A phenylalanine on a β-strand, its ring lying beside hydrophobic residues from two helices, is the landmark of this site on the toxin RelG from Actinomycetes. The binder is a 114-residue nanobody, numbered sequentially along the chain rather than by an antibody scheme. Nothing here rests on a binding measurement: every structure and effect is predicted.

Target: MTSNEPYQVRFQSAARRAISQRLPESVAAAVLEFCAGTLAANPYRVGRCLFGPLTGCHGARRGTYRIIYRIEENTHTVHVLDVDHRADIYRSS

Starting nanobody: DVQLQESGGGLVQAGGSLRLSCAASGSIEDFLYIGWWRQAPGKEREFVARISSSGSPSLADSVKGRFTISIDSAENTLALQMNRLKPEDTAVYYCFAFGVYLYWGQGTQVTVSS

This is the structural model for those sequences.
């Protein structure tokens, strides 16, 4: 296995609910494109490490939304944990 | 694991129709959504249509009234009926499936000549 292969992308239940139910259709489509594309290709370059209660996770911004994810190298998988609205991040952290 | 295979692309004159199909190796009804995206040369991939496991369709504004998305449960395939095609519909069309994982097909070329 080479490290150049795209990561498998797995969506946890909160992320699935956001994409299927909460996000506007155009935003959900953009989030899915990002996850299948640049996130899967290089999850270290498209986001940054988070701190505090989200230590161990990464965040990547797409417009007013942030994709929260964790990288599992043992399985070459990016776990998309949630899709969060940028305006609310400061209240929850 | 899950494999998606597109078919039905080709060359068609403006005003014509094409029907794309996507065969899945797993049960289509187990996904939250299955659908189509497309990518024209020099442009980003864009959403075309999706349909939920309950049969609720959603289509991009640029294709509403012209395209219809459906699932054939007996054949375990997703279909995209494309009518009144325009040159701007020229693109590679990708089947996608969304559930626990996100899966993409290899793409099928649709070319609409004026």
């Amino acid at each position: 296995m080479t490290s150049n292969e795209p990561y498998q992308v797995r969506f946890q239940s909160a992320a699935r609910r956001a994409i299927s139910q909460r996000l506007p259709e155009s935003v959900a489509a953009a989030v899915l494109e990002f996850c299948a594309g640049t996130l899967a290709a290089n999850p270290y370059r498209v986001g940054r490490c988070l701190f505090g209660p989200l230590t161990g996770c990464h965040g990547a911004r797409r417009g007013t939304y942030r994709i929260i994810y964790r990288i599992e190298e043992n399985t070459h998988t990016v776990h998309v944990l949630d899709v969060d609205h940028r305006a609310d991040i400061y209240r929850s952290s | 694991d899950v494999q998606l295979q597109e078919s039905g692309g080709g060359l068609v004159q403006a005003g014509g129709s094409l029907r794309l199909s996507c065969a899945a190796s797993g049960s289509i009804e187990d996904f939250l959504y299955i659908g189509w995206w497309r990518q024209a040369p020099g442009k980003e991939r864009e959403f075309v249509a999706r349909i939920s496991s309950s049969g609720s369709p959603s289509l991009a504004d640029s294709v509403k009234g012209r395209f219809t998305i459906s699932i054939d449960s007996a054949e375990n395939t997703l279909a995209l009926q494309m009518n009144r095609l325009k040159p701007e519909d020229t693109a590679v069309y990708y089947c996608f499936a969304f559930g626990v994982y996100l899966y993409w097909g290899q793409g099928t070329q649709v070319t609409v000549s004026s």

That phenylalanine is the target's F11, and its neighbours are I19 and L32. The nanobody's CDR3 reaches this patch with F98 and L102, while V100 pairs with the F11 backbone and Y101 lies along the strand at Q8, V9 and R10. CDR1 meets the target's R16 and S20, S58 in CDR2 hydrogen-bonds to its E25, and framework aromatics cover its A29, E33 and A36. All edits are to the nanobody, each round starting from the incumbent, the best design so far.

Round 1 makes two changes, L32→D in CDR1 and S56→D in CDR2, and the predicted outcome for binding is an improvement. The leucine merely rested against the target's R16, whereas the aspartate forms a salt bridge with it. Position 56 has no steady contact before or after, so the charge pair is the likelier cause. Both edits enter the incumbent.

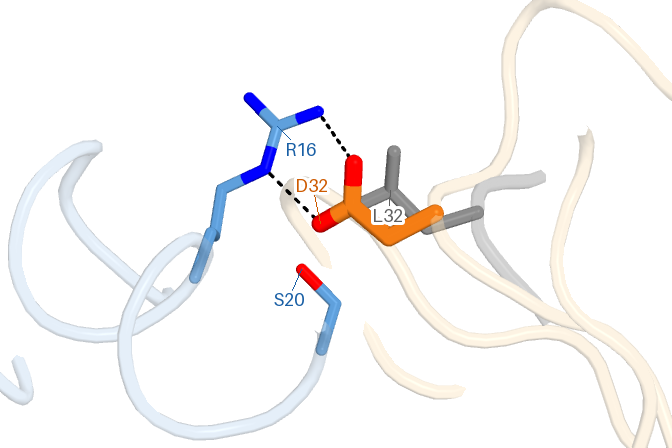
L32→D beside the target's R16 and S20, with the old side chain gray, the new one orange and target residues blue. In every panel, a dashed line is a polar contact in that particular model; some don't hold up in repeat predictions, and the text doesn't count them.

In round 2, the Y33→L, Y101→L variant is expected to gain a great deal of affinity. L33 still meets the target's I19 and S20 but no longer its L32. L101 stays against Q8 and R10, giving up the tyrosine's hydrogen bond to R10. Framework F47 picks up the target's E25, while V100 slips off R10. The smaller side chains may let the nanobody seat better, though the contacts hardly explain so large a gain. Both leucines are carried forward.

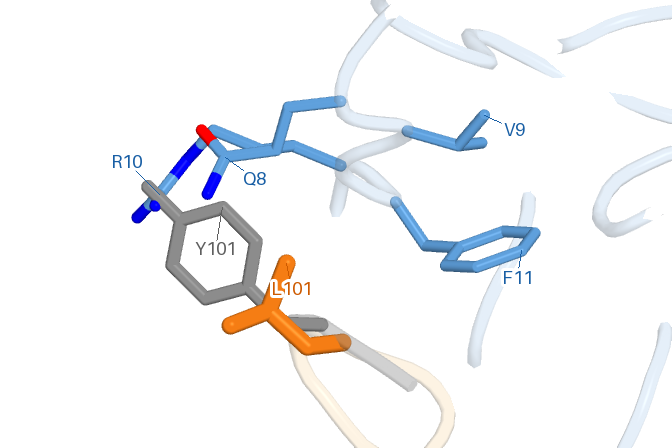
Y101→L along the target's Q8, V9, R10 and F11.

Round 3, S58→F with F98→Y, brings a large predicted loss, and the complex cannot be placed with confidence. Phenylalanine cannot make the serine's hydrogen bond to the target's E25, and tyrosine would push a hydroxyl toward the greasy F11, I19 and L32. Either could be responsible.

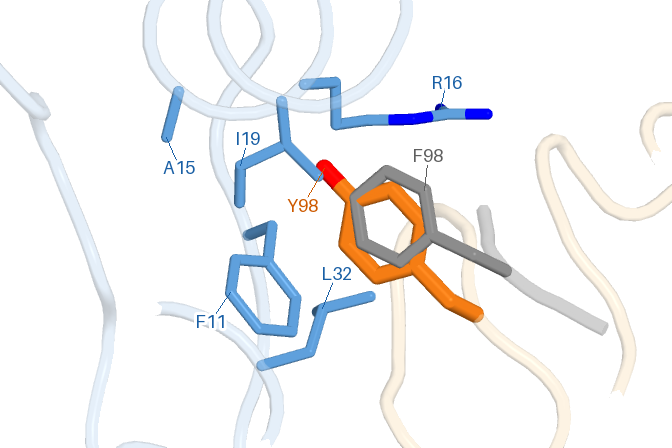
F98→Y among the target's F11, R16, I19 and L32.

Round 4 introduces D32→Y, F98→L and G99→Y, and the computed outcome is a steep decline. Again there is no trustworthy binding geometry. The salt bridge to the target's R16 is forfeited, the side chain at 98 shrinks, and a large ring replaces a glycine that just grazed F11 and R16. Crowding is plausible but unproven.

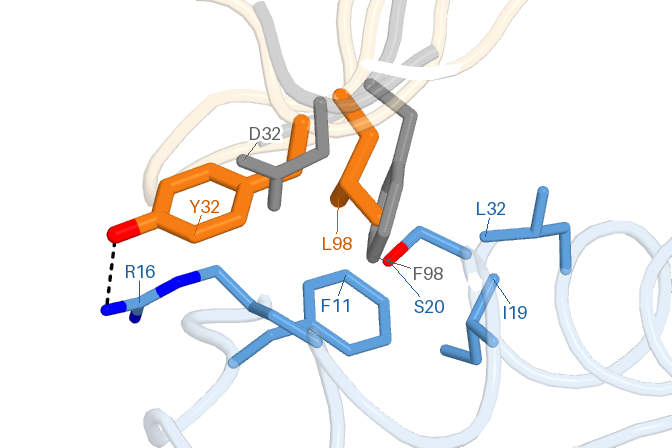
F98→L and D32→Y near the target's F11, R16, I19 and S20.

The round 5 variant, I34→V, L101→R and L102→I, is predicted to keep about the incumbent's affinity. Position 34 stays out of the interface. R101 still lies against the target's R10, now pairing like charges, and loses Q8, while I102 adds F11 to the leucine's contact with the target's L32. Small gains and costs may cancel, and the incumbent stands.

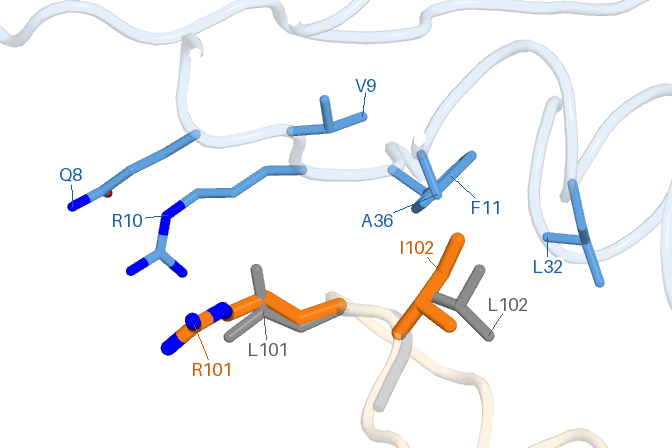
L101→R and L102→I against the target's Q8, R10, F11 and L32.

For round 6, D32→S with L101→G, the model gives a large loss in affinity. Serine only brushes the target's R16 and S20, with no salt bridge. Glycine leaves nothing to cover Q8 and R10, and may also loosen CDR3. Two contacts go at once, so the blame cannot be divided.

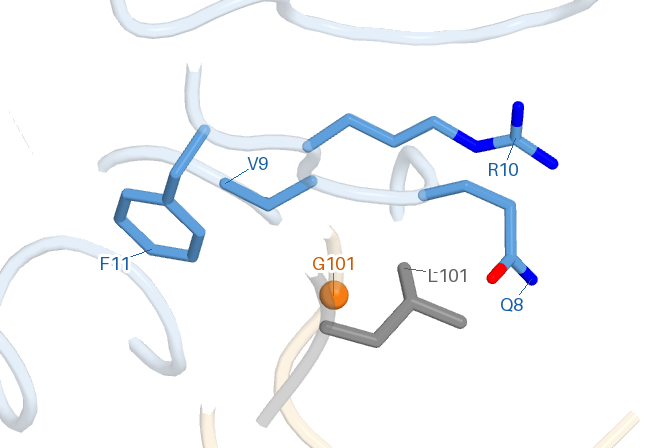
L101→G beside the target's strand from Q8 to F11.

Round 7 brings G99→A and L101→F, and predicted binding is essentially unchanged. Alanine skims the target's F11 and R16 as glycine did. F101 adds V9 to the leucine's contacts with Q8 and R10, so the strand seems to accept a ring without rewarding it. Neither edit is kept.

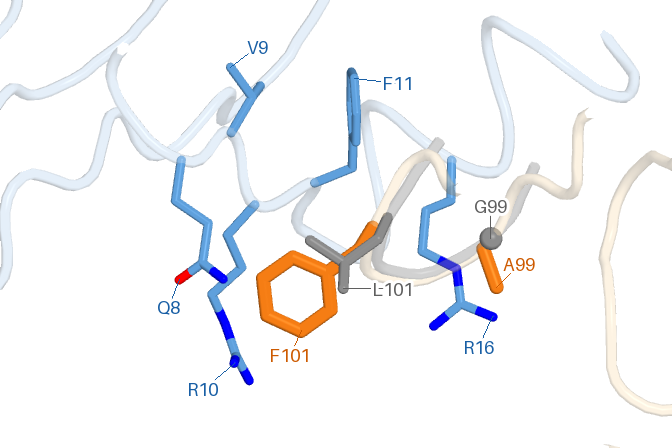
L101→F and G99→A by the target's Q8 to F11 and R16.

In round 8, the L33→P, F98→S variant is expected to lose much of its affinity, and no reliable complex emerges. Serine is too small and polar to cover the target's F11, I19 and L32 as the phenylalanine did. Proline removes the leucine that lay on I19 and S20, and may distort CDR1.

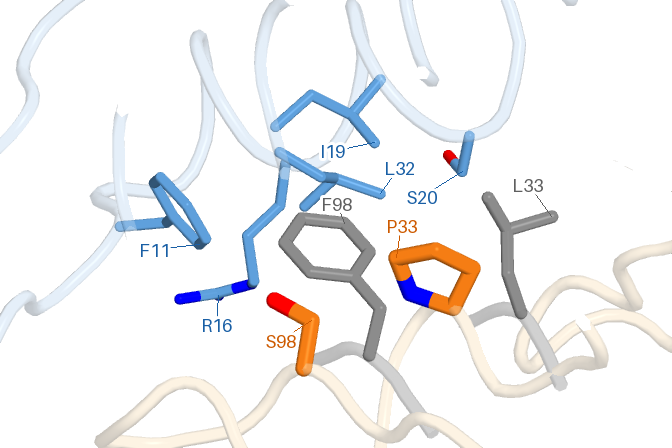
F98→S and L33→P facing the target's F11, I19, S20 and L32.

Round 9, D32→W with L101→T, also comes out as a large predicted loss with an uncertain binding mode. Tryptophan offers the target's R16 bulk in place of a countercharge, and short, branched threonine probably covers Q8 and R10 less well than leucine.

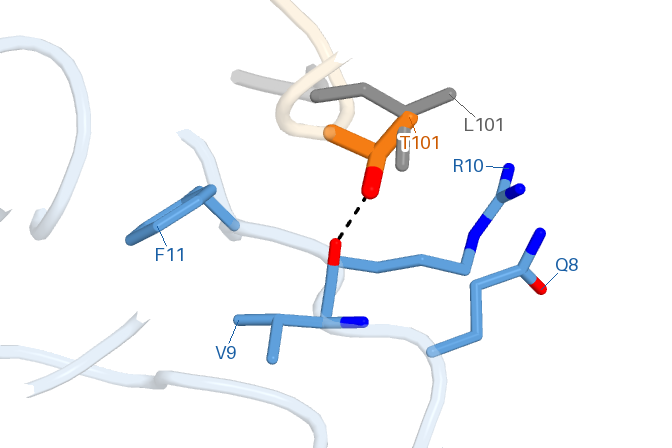
L101→T next to the target's Q8, V9, R10 and F11.

The changes in round 10 are L33→H and V100→D, and the modelled outcome is a sharp decline. D100 keeps the backbone hydrogen bond to the target's F11 and adds a salt bridge to R10, while D32 gains a hydrogen bond to S20. H33 retains S20 but loses I19. Since the other changes look favorable, I suspect the polar histidine beside the hydrophobic patch.

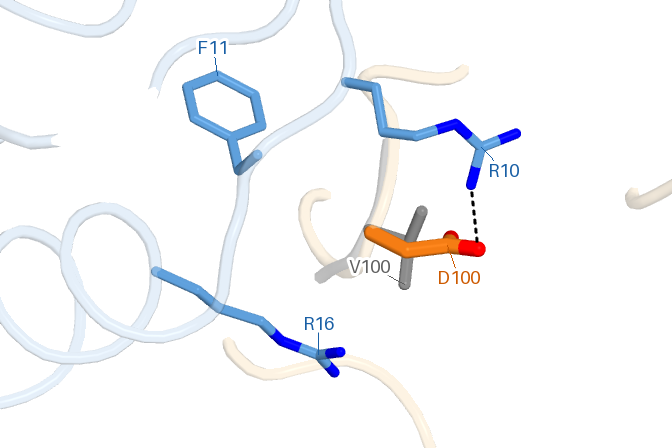
V100→D with the target's R10, F11 and R16.

In round 11, the F98→L, V100→D, L102→M variant is predicted to gain affinity. L98 keeps the target's F11 and I19 but releases its R16 and L32. D100 again bridges to R10. Where L102 touched only the target's L32, the longer, flexible methionine reaches V9, F11, L32, C35 and A36, and the nanobody's F96 also settles onto L32. The hydrophobic load appears to shift from 98 toward 102. All three edits join the incumbent, and evidently neither L98 nor D100 is harmful in every setting.

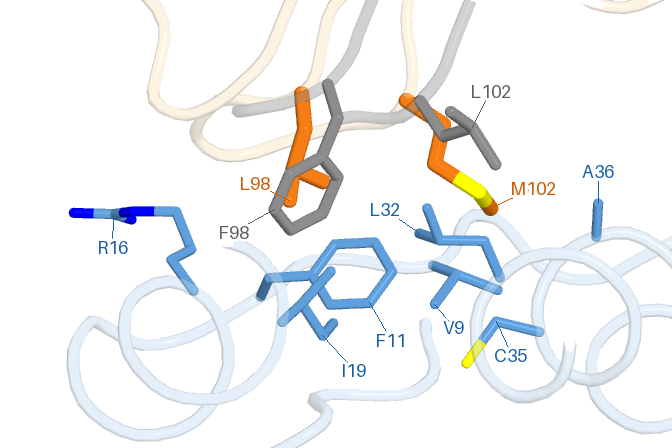
L102→M and F98→L against the target's V9, F11, I19, L32, C35 and A36.

Round 12, D32→S with L101→M, shows no real change in computed affinity. Serine loses the salt bridge but stays against the target's R16, methionine covers Q8 and R10 as leucine did, and L33 regains contact with I19. The bridge is thus dispensable here, which hints that glycine was the larger problem in round 6, although the background differs. The incumbent is retained.

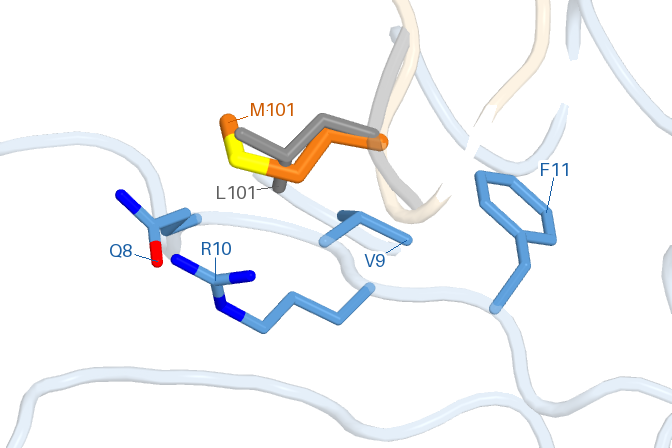
L101→M along the target's Q8, V9, R10 and F11.

Round 13 alters CDR2 with S52→E and S58→P, and predicted binding declines. Position 52 makes only glancing contact with the target's S20 either way. Proline still touches E25 but cannot hydrogen-bond to it, and the nanobody's R50 loses its hydrogen bond to the I19 backbone. Those two lost bonds are the likeliest explanation.

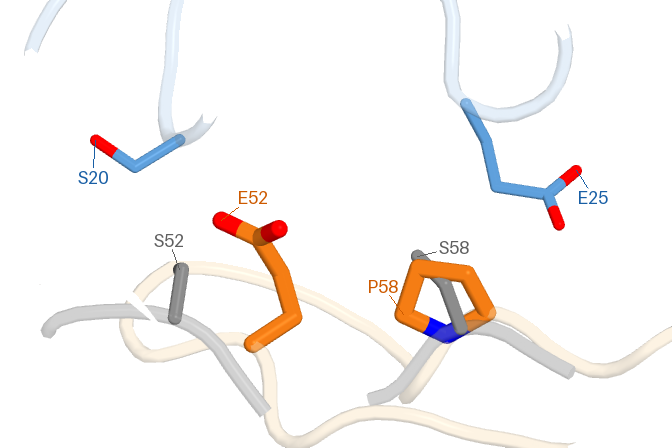
S58→P and S52→E near the target's S20 and E25.

The round 14 variant, L33→R with L98→P, is expected to lose affinity heavily. The nanobody shifts on the target: R33 leaves S20 for a salt bridge with E25, and P98 abandons F11 and I19 for the target's L32. D32 loses R16 altogether. New contacts with V9 and A36 apparently cannot pay for uncovering the centre of the patch.

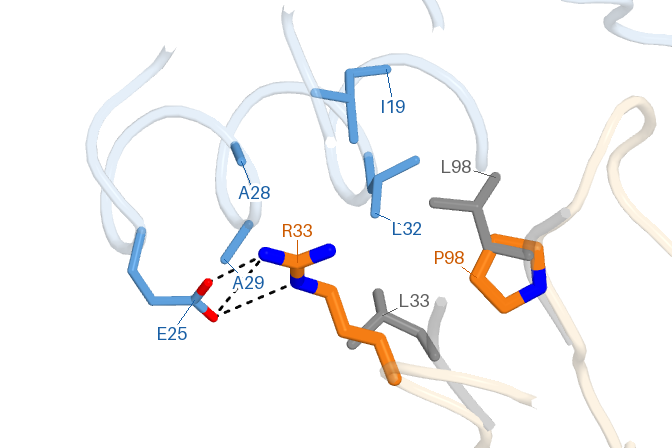
L33→R and L98→P by the target's I19, E25 and L32, with the old binder laid onto the new pose.

Round 15, D32→Y with L101→Y, gives a large modelled loss. Y32 trades the salt bridge for a hydrogen bond to the target's R16, which now pairs with D100 as well. Y101 keeps R10 and exchanges Q8 for V9. These contacts do not explain the size of the drop, but round 2 also favored a design without tyrosine at 101.

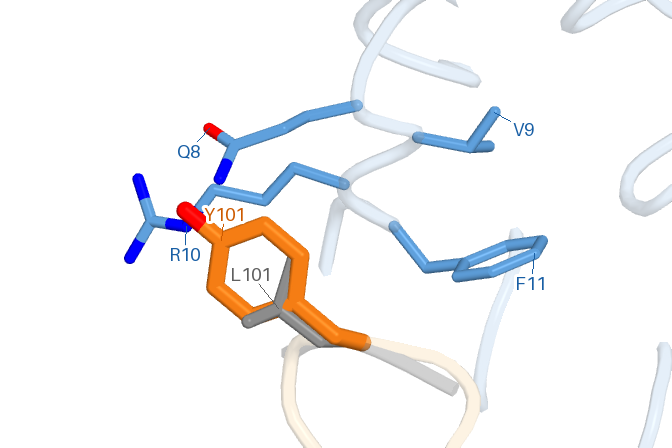
L101→Y over the target's Q8, V9, R10 and F11.

Round 16 makes the reversions D100→V and M102→L, and the predicted outcome is a decline. Valine keeps the backbone bond to the target's F11 but not the salt bridge to R10, and leucine retreats to the target's L32 alone. S58 also loses its hydrogen bond to E25. With L98 still present, the round 11 gain seems to depend on D100, M102 or both.

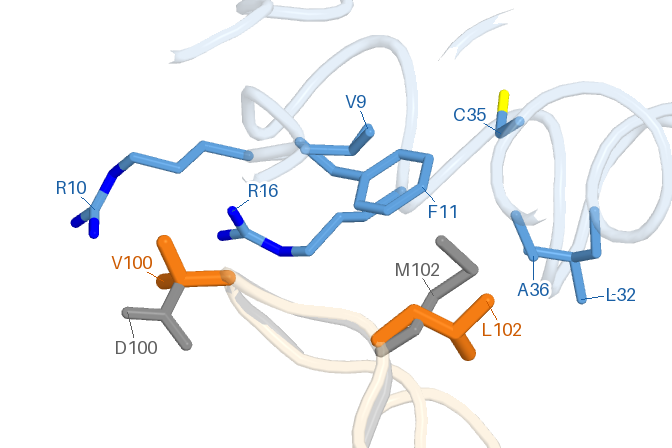
M102→L and D100→V among the target's V9, R10, F11, L32, C35 and A36.

In round 17, the S53→A, M102→K variant is predicted to lose a great deal of affinity, with no dependable placement on the target. S53 had no steady contact, so suspicion falls on lysine, which has roughly methionine's reach but would bury a charge among the target's V9, F11, L32, C35 and A36.

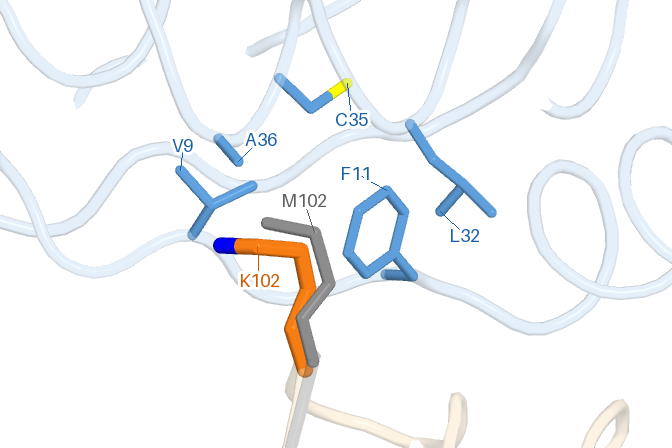
M102→K at the target's V9, F11, L32, C35 and A36.

The best design overall is the round 11 incumbent, carrying L32→D, Y33→L, S56→D, F98→L, V100→D, Y101→L and L102→M. Its interface is modelled with confidence, and its predicted binding is far better than at the start.

Final nanobody: DVQLQESGGGLVQAGGSLRLSCAASGSIEDFDLIGWWRQAPGKEREFVARISSSGDPSLADSVKGRFTISIDSAENTLALQMNRLKPEDTAVYYCFALGDLMYWGQGTQVTVSS

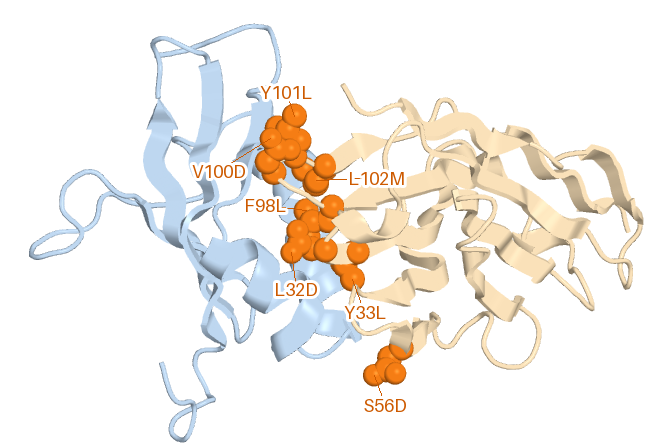
The whole final complex, with the target pale blue, the nanobody pale orange and side chains that differ from the start as orange spheres.

The predictions favor a binder that covers the target's F11, I19 and L32 with nonpolar side chains: leucine or phenylalanine at 98, and methionine at 102 reaching toward C35 and A36, with framework W37 and F47 over the helix at A29. Position 100 should pair with the F11 backbone. Aspartates at 100 and 32 complement the target's R10 and R16, although serine can serve at 32 in the improved design. Leucine is favored at 33 and 101, the latter also accepting methionine, phenylalanine or arginine, and serine at 58 supplies a hydrogen bond to the target's E25.

What to avoid is less certain, because every edit came with others. The predictions disfavor designs with polar residues or proline at 98, lysine at 102, large aromatics at 32, histidine, arginine or proline at 33, glycine, threonine or tyrosine at 101, or a side chain at 58 that cannot hydrogen-bond.